# A nanobody against a 4-nitrophenol monooxygenase reductase

The starting design was a 120-residue nanobody (VHH) that sat against strands and loops of its target, the reductase component of 4-nitrophenol 4-monooxygenase/4-nitrocatechol 2-monooxygenase from Actinomycetes. All structures and binding effects here were computed, and would take experiments to confirm.

Target sequence: MTATPGLGNPQLASPDLLRSVFRQHAAGVAVITAQGCRPVGFTATSLTSVSAEPPVISFGVGLGSSSWPVLAESEHVGVHILGEHQQELAATFARSGAERFGAPTRWYEGPHGVPVLEGVLAWLVCRVVARVPAGDHRIVLAEAVVGDPSGAGRPLLYHQGRFNALRD

Starting design: EVQLLESGGGEVQPGGSLRLSCAASGFTSDWLLQSWYRQAPGKQREWVSVILRSGVTHYAESVKGRFTISRDNAKNTLYLQMSSLRAEDTAVYYCAKVPKGSTGRSFNYWGQGTLVTVKP

Co-folded model of the target and the binder:
């Protein structure tokens, strides 16, 4: 009996394996915002709809994130679904040390004082209900309280480490 | 440019009612959202209520059921009907509005505020 070497490549779990597997997972691109002394926010590909009744979403945030100190204390957060032409906005909110809320970012104070980004496909303001430990991250659970789903356009996607768009 | 002027503040007994108004002047009357905020002495400004361009309304939990936000688009005026007022409602009330914007600036216009005092 002979095994066929190299057919598949099973590996023990590691950070590299997890990253490699998740390169295959296509995701929408969101930006999460919160208001501290200054506004903060970050780009997330971990946004998930969890429940409809009550309406609950989740996202992950790293403990080392510059946004975490504000998110740790926030009662409300903003959630923004980005459109296909908002790659630069997504990059700005992903880049370490960026001036995320300076020009050219367009935003305003929304419900509960939460920063809301202009031009997105949809946004929610959510009330945080839990911050669940998950290794070097927290999973934030939040109940949607108000939002606007009526933005125009197609979604920004993330796949294979790159921004992508839907085909016509 | 755009100016917002609040009115209707004053002194009231507990359980009383007031109606606040916020008239906008200038050449824009198309708002993405219109909001009321308040600031009690020694406290941070807190959000109270919003009406979206669509007409959808939302309220802070502390005022839900007691306050009603509304607008008159023809008069370019925002309202806050306050009822069942309590001592903790004492604050300066601010109108804030976000235009449907064409420029890349910070986008909330603010009024100067109107004082509401609920006597103990």
């Amino acid at each position: 009996m002979t095994a066929t070497p190299g057919l598949g490549n099973p590996q023990l779990a590691s950070p590299d394996l997890l990253r490699s597997v998740f390169r295959q997972h296509a995701a929408g691109v969101a930006v999460i915002t919160a208001q501290g002394c200054r506004p903060v926010g970050f780009t997330a590909t971990s946004l998930t709809s969890v429940s409809a009744e009550p309406p609950v979403i989740s996202f992950g945030v790293g403990l080392g994130s510059s946004s975490w100190p504000v998110l740790a204390e926030s009662e409300h957060v903003g959630v923004h679904i980005l459109g296909e032409h908002q790659q630069e906005l997504a990059a700005t909110f992903a880049r370490s040390g960026a001036e995320r809320f300076g020009a050219p970012t367009r935003w305003y104070e929304g419900p509960h004082g939460v920063p809301v980004l202009e031009g997105v496909l949809a946004w929610l303001v959510c009330r945080v209900v839990a911050r669940v430990p998950a290794g070097d991250h927290r999973i934030v659970l939040a109940e949607a309280v108000v939002g606007d789903p009526s933005g125009a356009g197609r979604p920004l996607l993330y796949h294979q480490g790159r921004f992508n768009a839907l085909r016509d | 440019e755009v100016q917002l002027l609040e009115s209707g503040g004053g002194e009231v007994q507990p359980g009383g009612s007031l109606r606040l108004s916020c008239a906008a002047s200038g050449f824009t009357s198309d708002w993405l959202l219109q909001s009321w905020y308040r600031q009690a002495p020694g406290k941070q400004r807190e959000w109270v209520s919003v009406i979206l361009r669509s007409g959808v309304t939302h309220y802070a939990e502390s005022v839900k059921g007691r306050f009603t936000i509304s607008r008159d688009n023809a008069k370019n005026t925002l309202y806050l009907q306050m009822s069942s007022l309590r001592a903790e409602d004492t604050a300066v009330y601010y109108c804030a509005k976000v235009p449907k914007g064409s420029t890349g600036r910070s986008f909330n216009y603010w009024g100067q505020g109107t004082l509401v005092t609920v006597k103990p």

Numbering is sequential along each chain and follows no antibody scheme.

The binder's framework and CDR2 gathered around target Glu109 to His112. Binder Arg45 formed a salt bridge with Glu109, Tyr37 hydrogen-bonded to the Gly110 backbone, Trp47 lay against Pro111 and His112, and Val50 met Pro111. Binder His58 hydrogen-bonded to target His112 and rested on Val145 and Val146. Binder Leu33 and Val98 met target Tyr108, while CDR3's Phe107 and Asn108 covered target Arg106, Glu109 and Glu118.

## CDR3 around target Tyr108

Round 1 tried G104N/F107W/N108G. Binder Gly104 had grazed target Arg106, Phe107 had rested on Arg106 and Glu118, and Asn108 had lain against Glu109 and hydrogen-bonded to its backbone. The variant was predicted to bind far less strongly than the start, which remained the working design. It could not be placed reliably. Losing the asparagine's hydrogen bond may have contributed, though the changes were not separated here.

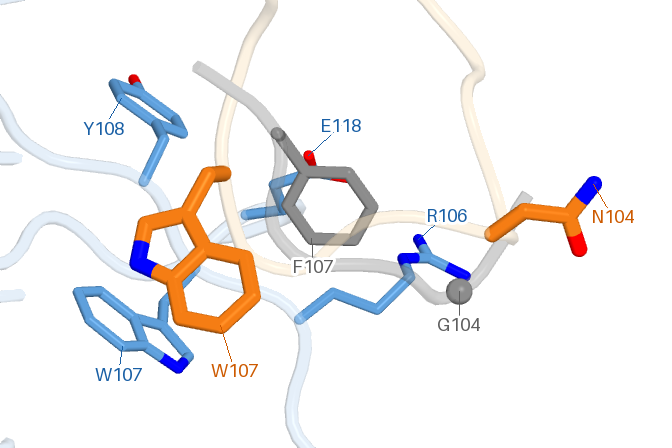
F107W and G104N, with old side chains gray, new ones orange, and target Arg106, Trp107, Tyr108 and Glu118 blue. Here and below, any dashes link polar atoms that lie close in one sampled model; the description keeps to bonds found in a majority of the models.

Round 2 made F107W alone, enlarging the ring that lay on target Arg106 and Glu118. Incorporating it was expected to reduce affinity. No dependable binding arrangement emerged, perhaps because the indole was too bulky for the site.

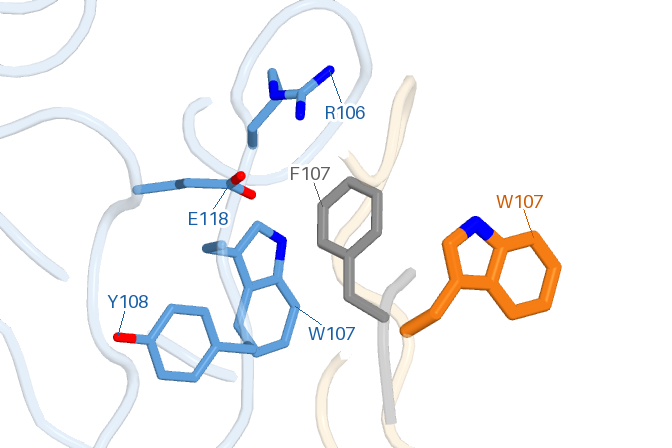
F107W beside target Arg106, Trp107, Tyr108 and Glu118.

In round 3, V98R replaced a valine that touched target Tyr108. Versus the working design, this was a much weaker predicted binder. Its placement was uncertain; a long, charged side chain plausibly suited this small hydrophobic contact poorly.

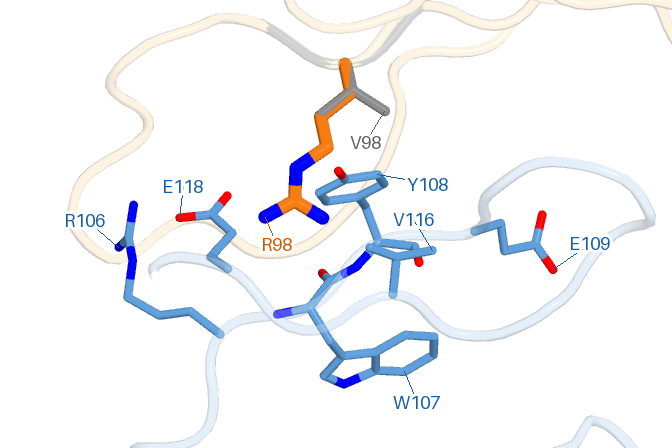
V98R overlaid on the earlier pose, near target Trp107, Tyr108 and Glu109.

Round 4, F107E, put an acid where the phenyl ring had met target Arg106 and Glu118. It was computed to be roughly affinity-neutral and was not kept. The glutamate only brushed target Trp107 and Tyr108, while binder Leu52 gained contact with target Trp123. The phenylalanine was apparently replaceable.

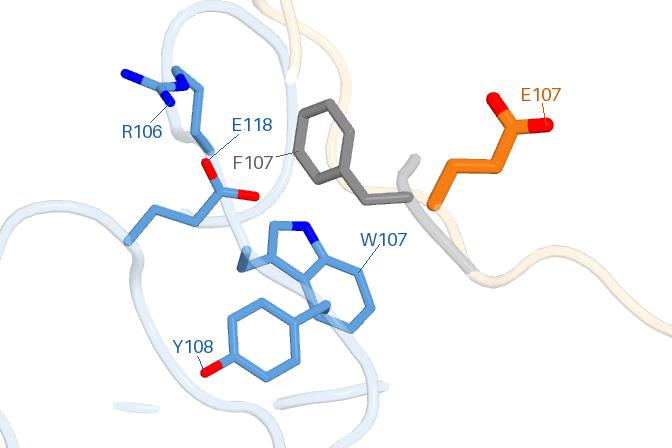
F107E with target Arg106, Trp107, Tyr108 and Glu118.

## The Pro111 patch and the CDR3 tip

Round 5 combined W47Q/L52M/G101W. Binder Trp47 had covered target Pro111 and His112, Leu52 had skimmed Val146 and Gly147, and Gly101 had lacked a steady partner. The changes left the nanobody a weaker predicted binder. Its Gln47 hydrogen-bonded to the target backbone at Gly110 and His112, Met52 met Pro111 and Trp123, and Trp101 found no lasting contact. Binder His58 lost its packing against target Val145, as did Asn108 against Glu109. The new bonds may not have repaid the lost packing.

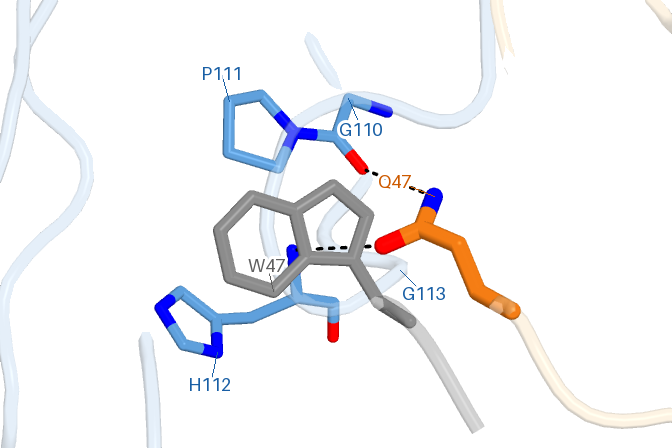
W47Q beside target Gly110, Pro111, His112 and Gly113.

Round 6, G104Q, added a side chain where glycine had grazed target Arg106. It left predicted affinity about the same and was not adopted. The glutamine made equally faint contact, suggesting that it had little to engage.

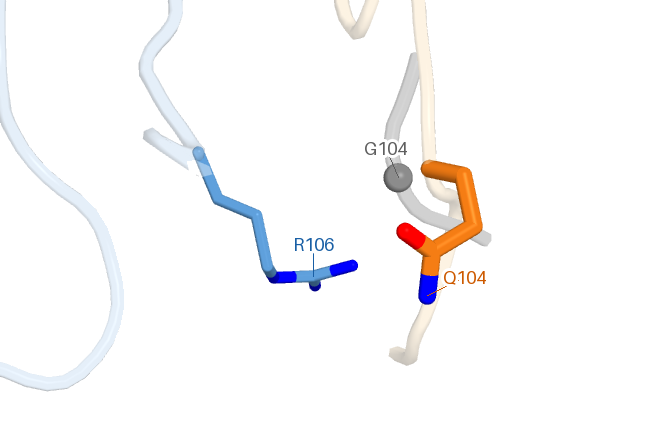
G104Q near target Arg106.

Round 7 made T103W at a threonine that also lightly touched target Arg106. When binding was modelled, the variant bound far less strongly than the working design. It had no reliable pose, and the threonine's slight contact did not explain so large a drop.

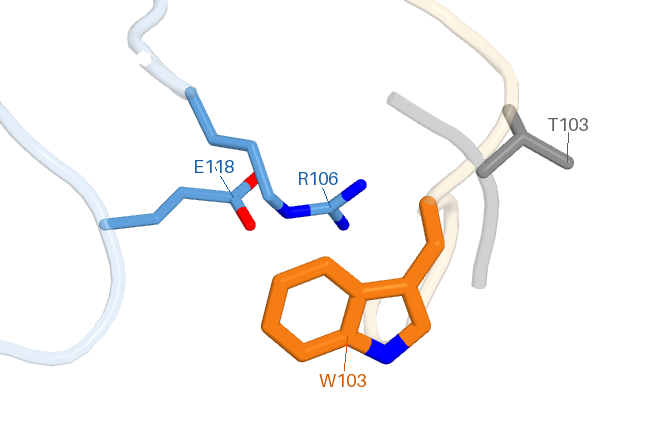
T103W overlaid on the earlier pose, with target Arg106 and Glu118.

Round 8, V50I, added one carbon to the valine against target Pro111. Introducing it was predicted to cut affinity sharply. The complex could not be modelled with confidence; the fit around the proline may have left no spare room.

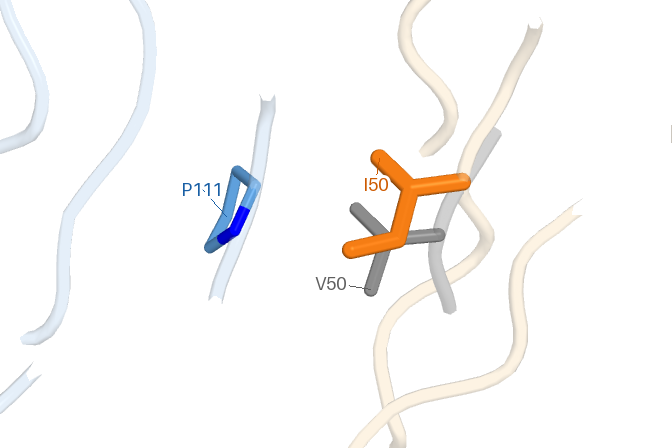
V50I next to target Pro111.

In round 9, R105I replaced a binder arginine that had only brushed target Arg106. Against the working design, the variant was by far the weaker predicted binder, and its position was unresolved. One possibility is that a β-branched side chain disturbed the loop's shape.

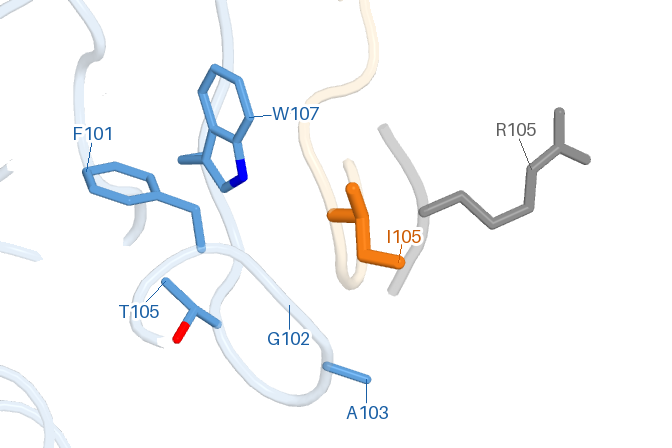
R105I overlaid on the earlier pose, near target Ala103, Thr105 and Trp107.

Round 10, S102G, removed a side chain in marginal contact with target Arg106. It was computed to be affinity-enhancing, and the variant became the working design. The glycine had no steady target partner, but binder Leu52 settled against target Trp123. That contact had also appeared in round 4 without benefit, so added backbone freedom in CDR3 may have mattered more.

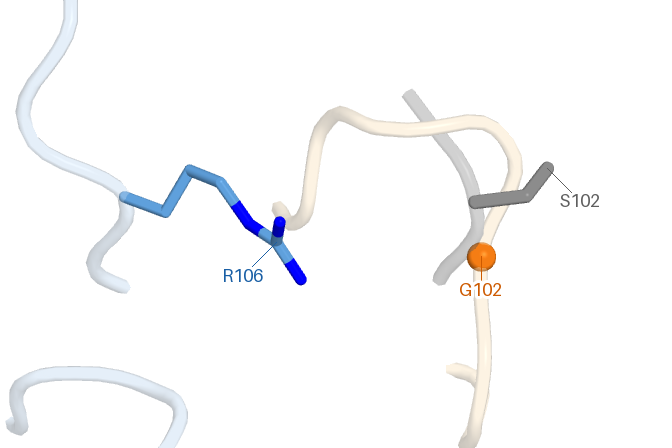
S102G near target Arg106.

Round 11 tried V50I/G104A/R105L. Binder Val50 had rested on target Pro111, and the other two positions had grazed target Arg106. Together the changes left a far weaker predicted binder with no trustworthy pose. V50I, already unfavorable alone, could have been enough.

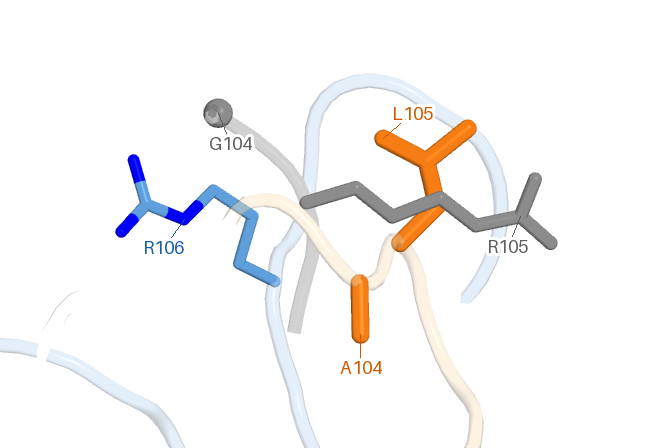
R105L and G104A overlaid on the earlier pose, with target Arg106.

## CDR3 along target Ala103 to Glu109

Round 12 made V98T/R105K/N108D. Binder Val98 had met target Tyr108, Arg105 had skimmed Arg106, and Asn108 had contacted Glu109 and hydrogen-bonded to its backbone. The set severely compromised predicted affinity, and no contacts could be assigned reliably. The aspartate may have been repelled by target Glu109, and the threonine made a hydrophobic contact more polar, but neither was tested alone.

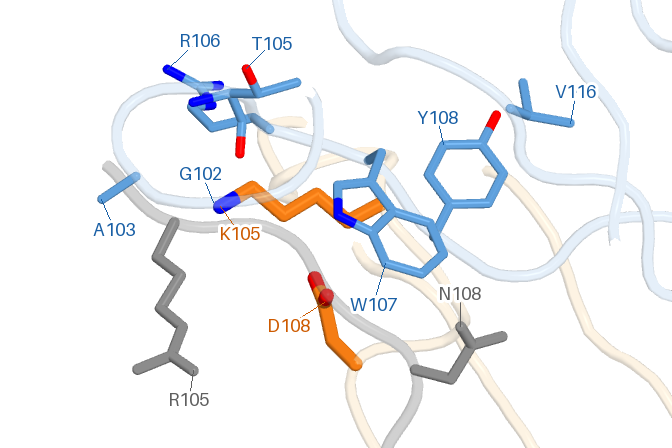
R105K and N108D overlaid on the earlier pose, near target Arg106, Trp107 and Tyr108.

Round 13, G104I, replaced the glycine at the edge of target Arg106. The variant was modelled as binding less strongly than the working design. The isoleucine still scarcely reached that arginine, although the backbone of binder Thr103 gained a hydrogen bond to it. These contacts did not explain the decline.

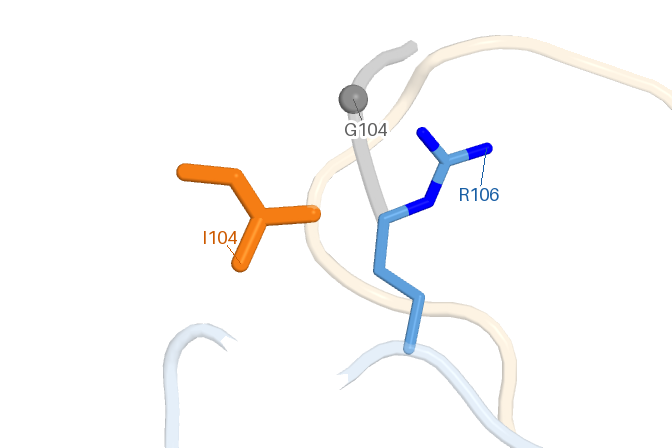
G104I beside target Arg106.

Round 14 combined L52Q/V98F/N108F, at positions that had contacted target Trp123, Tyr108 and Glu109, respectively. Incorporating them was expected to reduce affinity greatly, and no convincing complex emerged. Crowding by two new rings, or loss of the leucine's packing or the asparagine's hydrogen bond, could each have contributed.

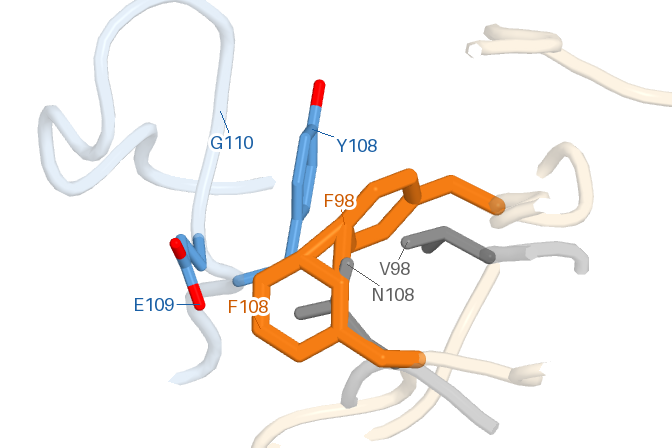
N108F and V98F with target Tyr108, Glu109 and Gly110.

Round 15 tried T28I/S106R/F107L. Binder Thr28 had lacked a steady contact, Ser106 had hydrogen-bonded to target Glu118, and Phe107 by now only brushed target Trp107 and Tyr108. Versus the working design, the variant was the stronger predicted binder, and all three changes were kept.

Binder Ile28 still had no steady partner, while the new arginine lay on target Trp107. The leucine nestled against target Trp107, Tyr108 and Glu118, and its backbone hydrogen-bonded to that of Trp107. Binder Arg105 also bonded backbone to backbone with Trp107 and met target Ala103, and binder Tyr37 regained its bond to target Gly110. CDR3 seemed to have paired with the target strand, though no single change could be credited.

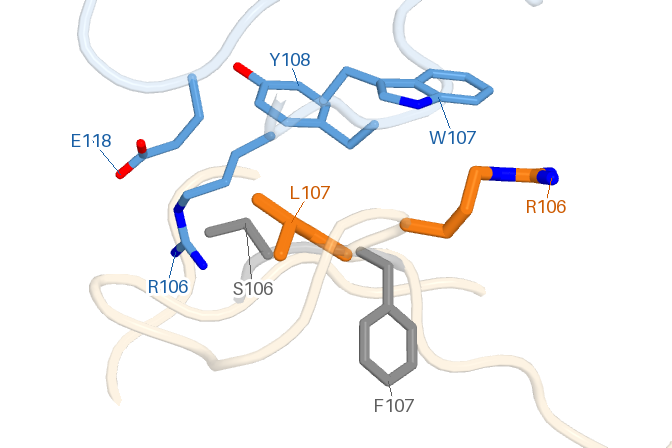
F107L and S106R with target Arg106, Trp107, Tyr108 and Glu118.

Round 16, R105Y, replaced the arginine that now lay on target Gly102 and Ala103 and shared a backbone hydrogen bond with Trp107. The change was predicted to be affinity-enhancing and was carried forward. The tyrosine kept that bond and spread across target Ala103, Pro104, Thr105 and Arg106. Its flat ring probably covered this loop better than a flexible, charged chain.

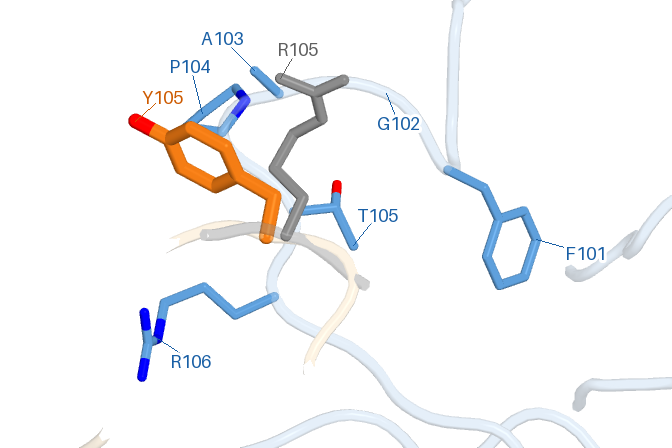
R105Y beside target Phe101 through Arg106.

Round 17, L107V, shortened the leucine that touched target Arg106, Trp107, Tyr108 and Glu118 and paired with the Trp107 backbone. It left a much weaker predicted binder and was discarded. The valine retained only target Tyr108. Binder Tyr105 lost target Thr105 and Arg106, and binder Leu52 lost target Trp123. The shorter, branched side chain likely failed to fill the site, loosening contacts beyond it.

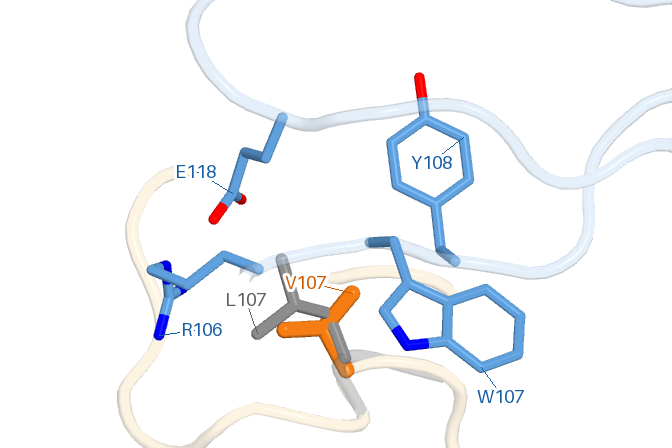
L107V with target Arg106, Trp107, Tyr108 and Glu118.

## The whole interface

The best design came from round 16. It carried T28I/S102G/R105Y/S106R/F107L and was predicted to bind far more strongly than the start, with a confidently modelled interface.

Final design: EVQLLESGGGEVQPGGSLRLSCAASGFISDWLLQSWYRQAPGKQREWVSVILRSGVTHYAESVKGRFTISRDNAKNTLYLQMSSLRAEDTAVYYCAKVPKGGTGYRLNYWGQGTLVTVKP

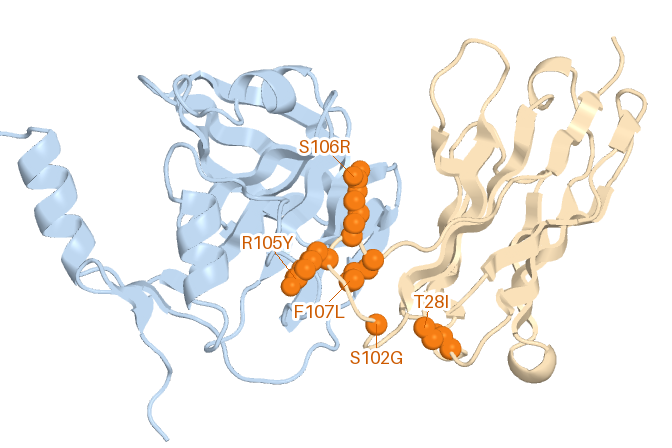
The final complex, with the target pale blue, the binder pale orange and side chains that differ from the start as orange spheres.

The predictions favored a CDR3 whose backbone paired with target Trp107 through binder positions 105 and 107, with tyrosine at the first and leucine at the second. Between them, binder Arg106 lay on that tryptophan, while binder Gly102 and Gly104 offered backbone hydrogen bonds to target Arg106.

They also favored keeping the binder's compact valines at 50 and 98 against target Pro111 and Tyr108. The binder's aromatic Trp47, hydrophobic Leu52 and hydrogen-bonding Asn108 looked worth preserving, although they were changed only in combinations. Its Leu33, Tyr37, Arg45, His58 and Trp110 supplied further contacts but were never varied.

The single changes disfavored in the binder were extra bulk at 50, arginine at 98, tryptophan at 103 or 107, isoleucine at 104 or 105, and valine in place of Leu107.